Designing a minibinder against a CesT family chaperone

The target is a Tir chaperone protein (CesT) family protein from Comamonadaceae.

Target sequence: MNAIPSSPSPEAATRAQTDFLSQLALHIGVPVDSGFSLIAPHVVKGPAGLACRFHLHAERAAVLPEVLLPMAAQELAGAEVLKLLTLQAAILKEFGGYLGASAEGLLQLSSLSWIESPQDAATAMDMLNSLGVRVLQALVDEAVPASAPASA

Starting binder sequence: SKKEDFIEAVKEEGLEDEKEILSRVEKLSDKQFSEFFNKLIESFETGEGFKGLTADEILKITLEKIENS

Folding the sequences together gives this model.
């Protein structure tokens, strides 16, 4: 049920959490003083062009990475829903990730486990970005009529 | 129809419980199918899909809810 945990504000964060976010910013490649700009609901553009963000654990120096897909869950067709249900099992088993819907109603990929290493969090985000592109391509292939773009 | 499109998708997906799921979906009225489909969408939004259930399990749980309503 609770896929998107609450994150502390910058004023409530511990020094360990602030140091964690500075190191995460370094590994992501944004300014080290911009670590809280990575925390939901803020997003940054990931390496594959998808919106990325993290949830910060309320008490620990740990994050959950998320990648948002530009598709509303409410607008999915039947074949897309079925494909996503089957992909979710593979995503969980092979990558430890989860496909769901964000608070904004968009499809999202997230880690199931809190990540306590800034380097591992950045690596997980890169992996979720790549996986998100593959999910989007799988759904676009289901929706695209065979003749539409080629016959223009 | 949406129901026929969904049935065709199930046939192509290779689910372990394909025959059971198809039989139960085919028995749904058009109104029951719409309610079934909306609950599948809700499983992404409400976090029921977050429990690590297989596609077969999610489909059967959702069918049960509709058939018993």
């Amino acid at each position: 049920m609770n896929a998107i945990p609450s994150s502390p504000s910058p004023e409530a964060a511990t020094r360990a959490q602030t140091d964690f976010l500075s190191q995460l910013a370094l590994h992501i490649g944004v300014p080290v003083d911009s670590g809280f700009s990575l925390i939901a609901p803020h997003v940054v553009k990931g390496p594959a062009g998808l919106a990325c963000r993290f949830h910060l654990h309320a008490e620990r120096a740990a994050v959950l990475p998320e990648v948002l897909l530009p598709m509303a869950a409410q607008e999915l067709a039947g074949a897309e829903v079925l494909k996503l249900l089957t992909l979710q099992a593979a995503i969980l088993k092979e990558f430890g990730g989860y496909l769901g819907a964000s608070a904004e109603g968009l499809l999202q990929l997230s880690s199931l486990s809190w990540i306590e290493s800034p380097q591992d969090a950045a690596t997980a985000m890169d992996m979720l970005n790549s996986l998100g592109v593959r999910v989007l391509q799988a759904l676009v292939d289901e929706a695209v009529p065979a003749s539409a773009p080629a016959s223009a | 129809s949406k129901k026929e499109d969904f049935i065709e998708a199930v046939k192509e997906e290779g689910l372990e419980d394909e025959k059971e799921i198809l039989s139960r979906v085919e028995k749904l009225s058009d109104k029951q199918f719409s309610e079934f489909f909306n609950k599948l969408i809700e499983s992404f939004e409400t976090g029921e899909g977050f429990k690590g259930l297989t596609a077969d399990e999610i489909l059967k749980i959702t069918l049960e809810k509709i058939e018993n309503s």

Every structure described here, and every gain, loss or tie in binding, is a computed estimate rather than a measurement.

1. Does binding get better or worse with F37Q? Worse, the prediction says. Phe37, in the binder's third helix, rests against target Ala77, Gly78 and Val81, while glutamine only grazes Ala77 and Gly78. A polar amide seems a poor cover for this nonpolar patch. The starting design remains the parent, the best design so far and the basis for the next mutant.

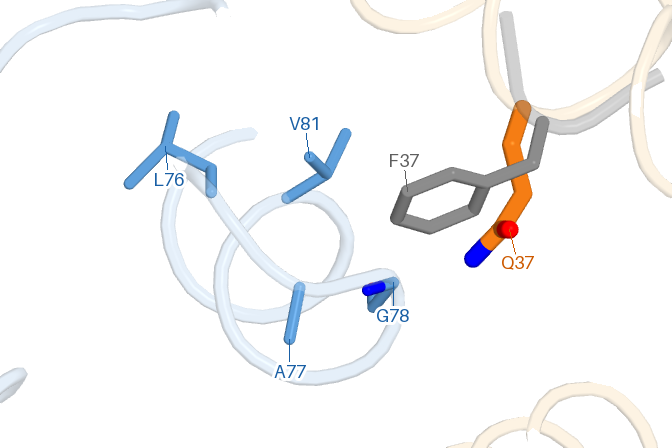
F37Q beside target Leu76, Ala77, Gly78 and Val81, with the old side chain gray, the new one orange and target residues blue. These views use one predicted model apiece and draw its polar contacts as dashes; only those that persist from model to model count as bonds in the text.

2. I41F: keep or toss? Toss; predicted binding worsens sharply. Binder Ile41, a turn further along, fits against target Ala73, Gln74 and Leu76. With phenylalanine the binder cannot be placed reliably, perhaps because the ring is too bulky for that space.

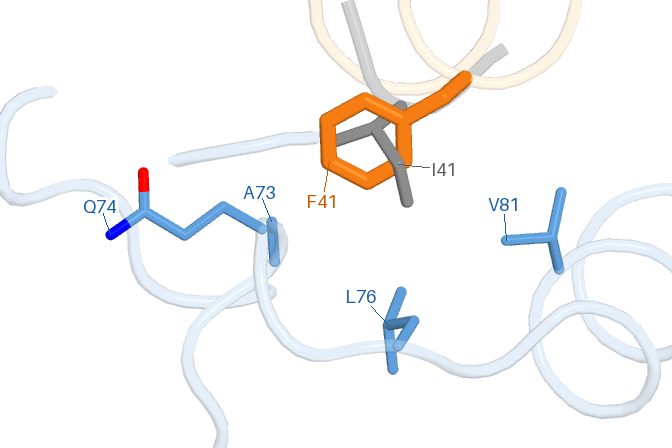
I41F with target Ala73, Gln74, Leu76 and Val81.

3. Is F6N expected to increase affinity? No, a large decrease is expected. Phe6, in the binder's first helix, lies over target Gly78, where the lack of a side chain lets a ring approach the backbone. Small, polar asparagine probably cannot replace that cover, though the mutant's docking is too uncertain to tell.

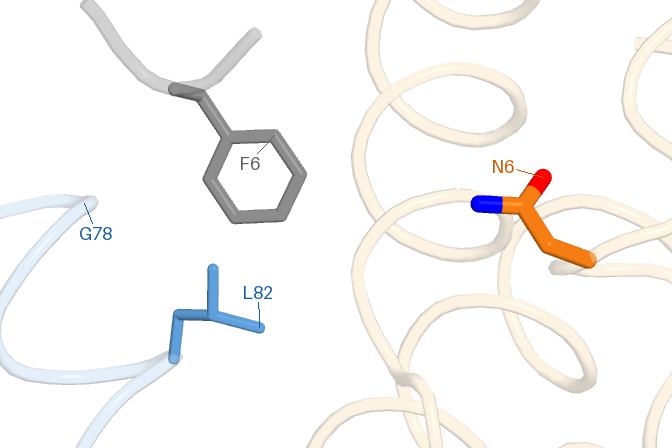
F6N, overlaid on the parent's pose, with target Gly78 and Leu82.

4. With I58T, does the binder become less sticky? No, it is predicted to become stickier. Isoleucine and the smaller, more polar threonine both touch target Leu85 from the binder's fourth helix, so the contacts do not explain the gain. This mutant becomes the parent.

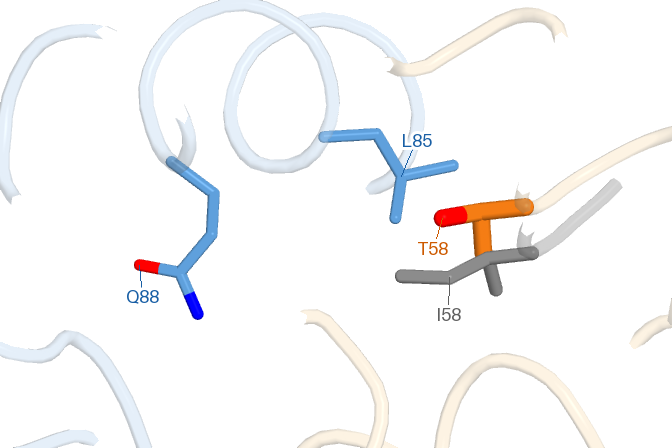
I58T with target Leu85 and Gln88.

5. Is L59E a gain or a loss for binding? A large predicted loss. Binder Leu59 also leans on target Leu85, and the mutant finds no dependable binding arrangement. Burying a charged carboxylate against a leucine is likely to be costly.

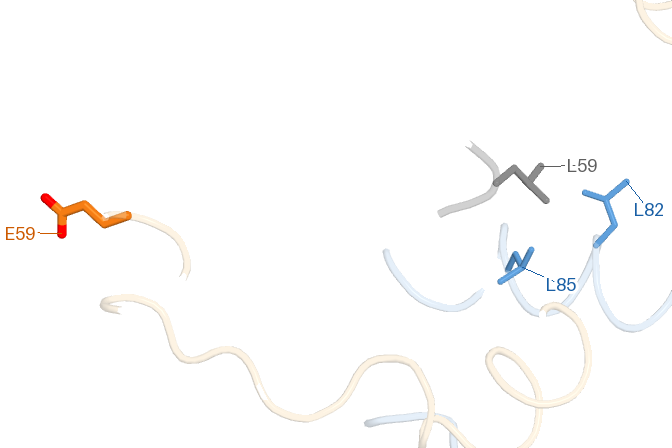
L59E, overlaid on the parent's pose, with target Leu82 and Leu85.

6. Does A55L make binding worse or better? Much worse, as modelled. Ala55, in the binder's fourth helix, nestles against target Leu85 and Thr86. Leucine trades Thr86 for target Leu82, while binder Glu13 loses its salt bridge to target Lys83 and its packing against Thr86. The extra bulk seems to disturb the surrounding fit.

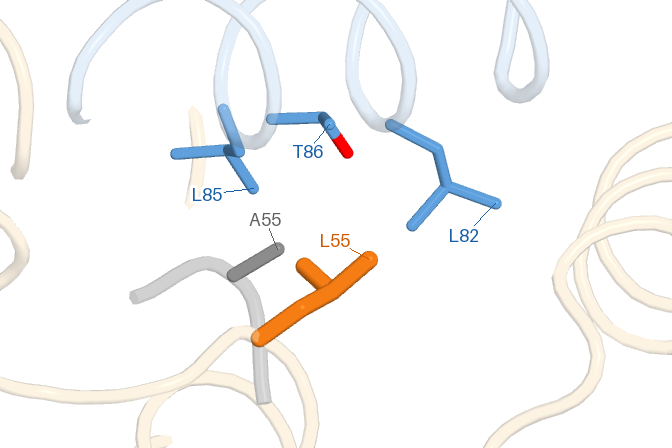
A55L with target Leu82, Leu85 and Thr86.

7. Keep or toss A55R? Toss; computed binding worsens. Arginine stays against target Leu85 and hydrogen bonds to Thr86, but binder Glu13 again loses its packing there. Crowding is the likely cause, with arginine's flexibility perhaps softening the penalty compared with leucine.

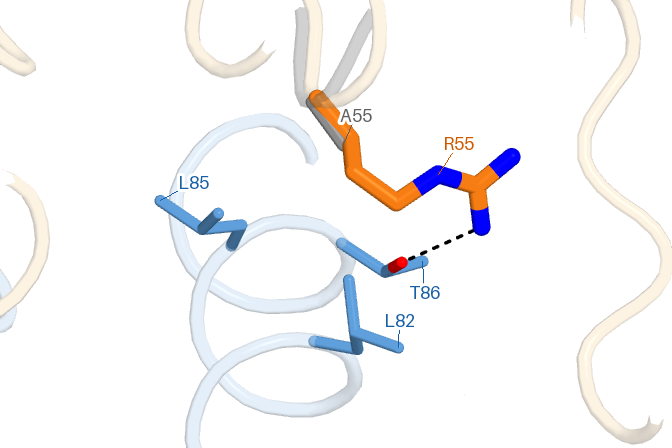
A55R with target Leu82, Leu85 and Thr86.

8. Should we expect F50K to raise affinity? Yes, an increase is expected. Phe50, in a binder loop, only brushes target Gln88 and Tyr98, whereas lysine settles against target Tyr98 and Leu112. A flexible chain may fit here better than a rigid ring, apparently outweighing the loss of binder Gly47's backbone hydrogen bond to Tyr98. The parent is now I58T/F50K.

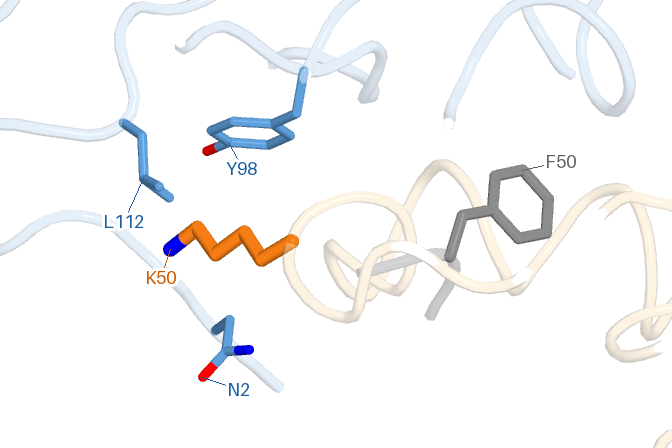
F50K, with the old binder overlaid on the new pose, beside target Asn2, Tyr98 and Leu112.

9. Does F44L make the binder less sticky? No, it is predicted to be about equally sticky. In the parent's third helix, Phe44 contacts target Leu84, Leu85, Leu99, Gly100 and Leu107. Leucine keeps Leu84 and Leu85 and picks up target Val81 and Gln88, while the backbone hydrogen bond with target Ala101 passes from binder residue 44 to Glu45. Another sizeable hydrophobe appears to suffice, but the parent keeps Phe44.

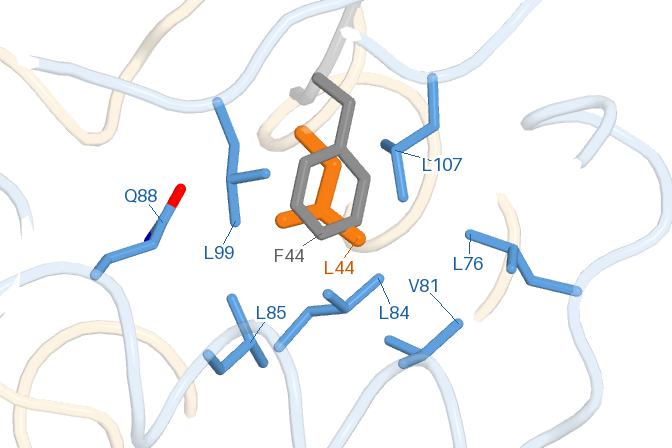
F44L with target Leu76, Val81, Leu84, Leu85, Gln88, Leu99 and Leu107.

10. Is A55N a gain or a loss? A heavy loss in predicted binding. Asparagine retains alanine's contacts with target Leu85 and Thr86 and adds hydrogen bonds to Thr86. Yet binder Glu13 slips off Thr86, and binder Ile41 off target Leu76. New hydrogen bonds apparently cannot pay for extra size here.

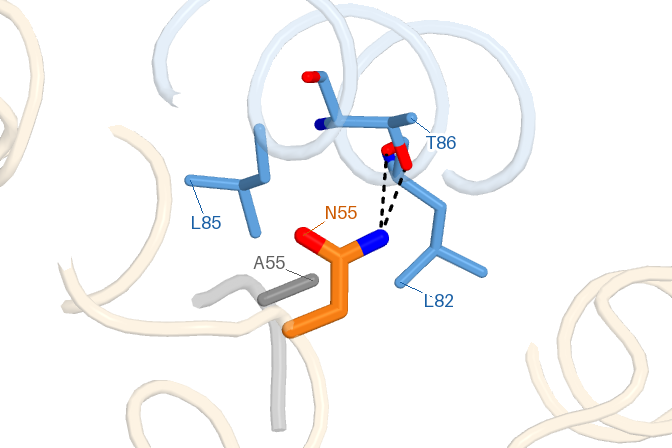
A55N with target Leu82, Leu85 and Thr86.

11. Is binding better or worse with A9I? Neither, by this prediction. Ala9, in the binder's first helix, touches target Ala79. Isoleucine also reaches target Leu82, but binder Val10 loses its hold on that residue, so the changes may cancel. Ala9 stays.

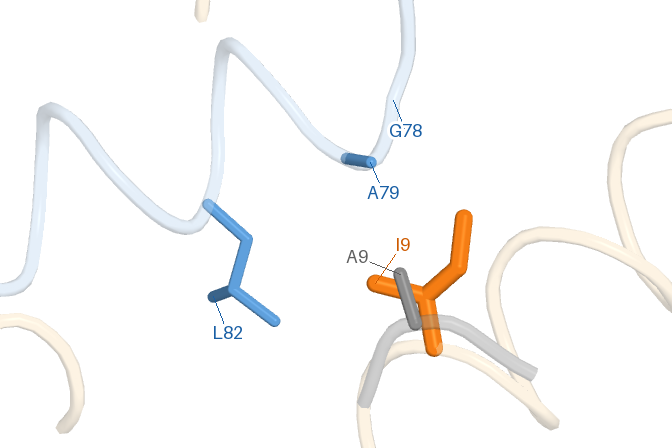
A9I with target Gly78, Ala79 and Leu82.

12. A9F: keep or toss, binding-wise? Either; predicted binding hardly moves. The ring keeps target Ala79 and adds Gly78, while binder Glu13 loses its packing against target Thr86. This position seems to have room for bulk without rewarding it, and the parent stands.

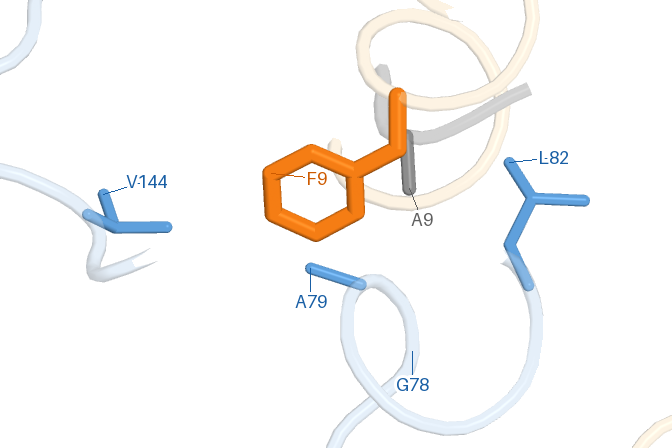
A9F with target Gly78, Ala79, Leu82 and Val144.

13. Is F44T expected to increase affinity? No, a steep decrease is expected. Of the leucine-rich target pocket around binder Phe44, threonine reaches only Leu84. The backbone bond with target Ala101 shifts to binder Glu45, as it did harmlessly in F44L, so lost hydrophobic contact is the likelier cause.

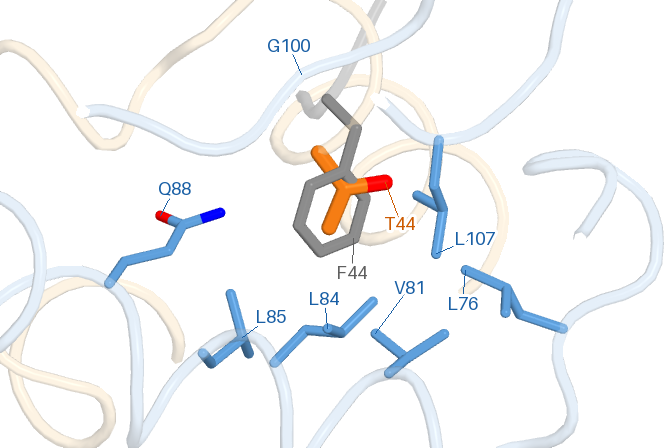
F44T with target Leu76, Val81, Leu84, Leu85, Gln88, Gly100 and Leu107.

14. With K50Q, is the binder less sticky? No, about as sticky in the prediction. Glutamine lies against target Tyr98 and Leu112 as lysine does, suggesting that the positive charge is dispensable. The parent keeps Lys50.

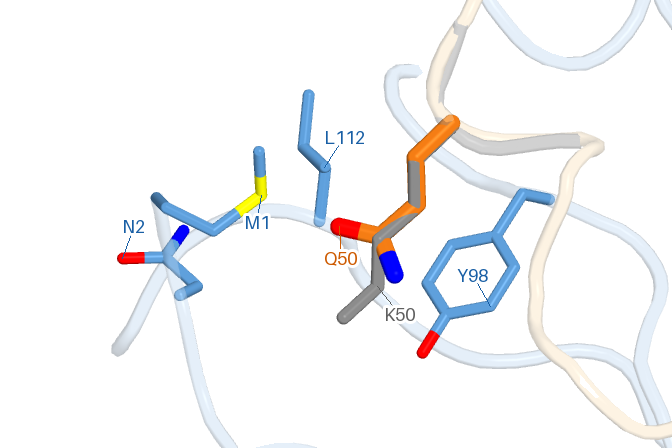
K50Q with target Met1, Asn2, Tyr98 and Leu112.

15. Is E4D a gain or a loss for binding? A predicted wash. This substitution in the binder's first helix shortens the side chain and preserves its charge, and neither version makes lasting contact with the target. It is not carried forward.

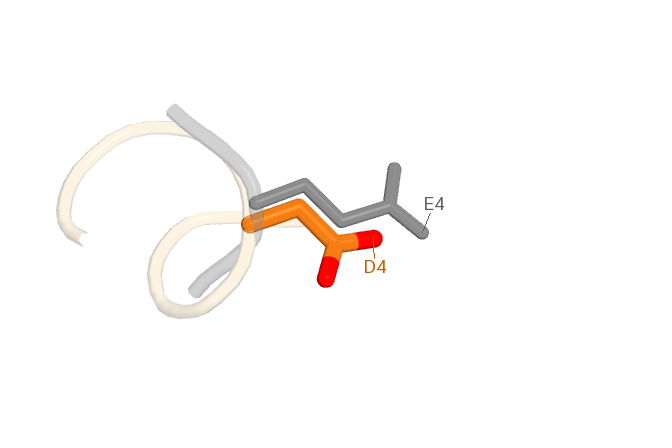
E4D, with no target residue close enough to draw.

16. Does binding get worse or better with F44Q? Far worse, the prediction says. Like threonine, glutamine holds only target Leu84 in the pocket. Binder Phe37 also loses target Ala77, and binder Ile41 loses target Ala73 and Leu76. Since the similarly sized leucine is tolerated, polarity is probably the problem.

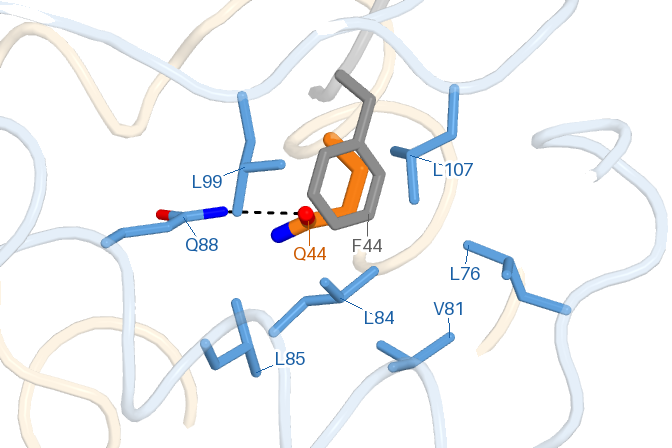
F44Q with target Leu76, Val81, Leu84, Leu85, Gln88, Leu99 and Leu107.

17. Keep or toss K50L? Either; computed binding is about the same. Leucine also meets target Tyr98 and Leu112, with some reshuffling of contacts around target Lys83 and Thr86. Fit again seems to matter more than charge, and Lys50 stays.

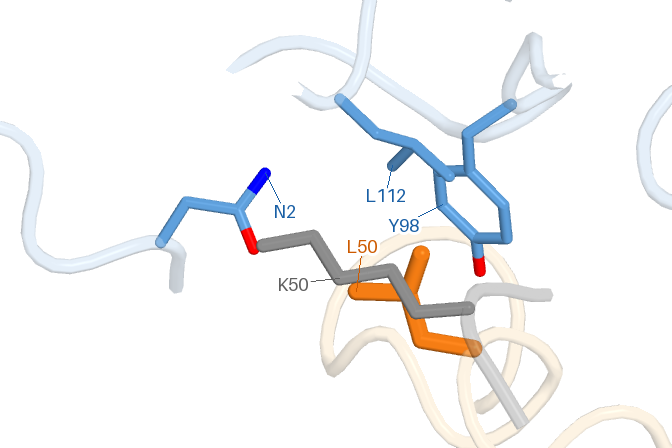
K50L with target Asn2, Tyr98 and Leu112.

18. Is T46S expected to raise affinity? No real change is expected. Threonine and serine both just skim target Asn2 from the binder's third helix, so the lost methyl group probably contributes little. The parent is unchanged.

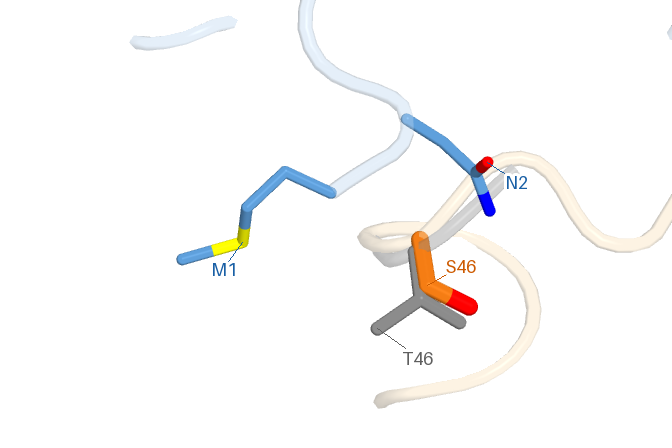
T46S with target Met1 and Asn2.

The best design overall is I58T/F50K, which has a confidently modelled interface and is predicted to bind far better than the starting binder.

Final sequence: SKKEDFIEAVKEEGLEDEKEILSRVEKLSDKQFSEFFNKLIESFETGEGKKGLTADETLKITLEKIENS

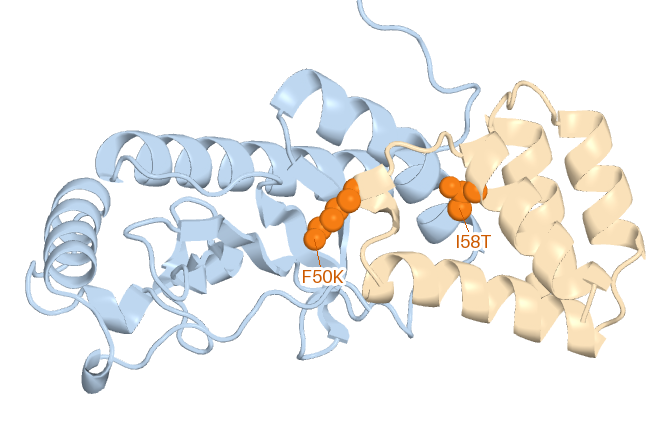
The final complex, with the target pale blue, the binder pale orange and the substituted Lys50 and Thr58 side chains as orange spheres.

So what does this target want? The predictions favor nonpolar cover along the target helix from Gly78 to Thr86 and the loop before it. On the binder, that means Phe6 and Phe37 over target Gly78, Ile41 against the loop, Leu59 on target Leu85, and phenylalanine or leucine at 44 in the leucine-rich pocket. Position 55 does best as a small alanine, which seems to leave binder Glu13 undisturbed beside target Lys83 and Thr86.

They also favor threonine over isoleucine at binder position 58, and lysine, glutamine or leucine over phenylalanine at 50, against target Tyr98 and Leu112. Binder positions 4, 9 and 46 tolerate the substitutions tried. The predictions argue against polar or charged replacements at 6, 37, 44 and 59, a bulky ring at 41, and larger side chains at 55, even those that add hydrogen bonds.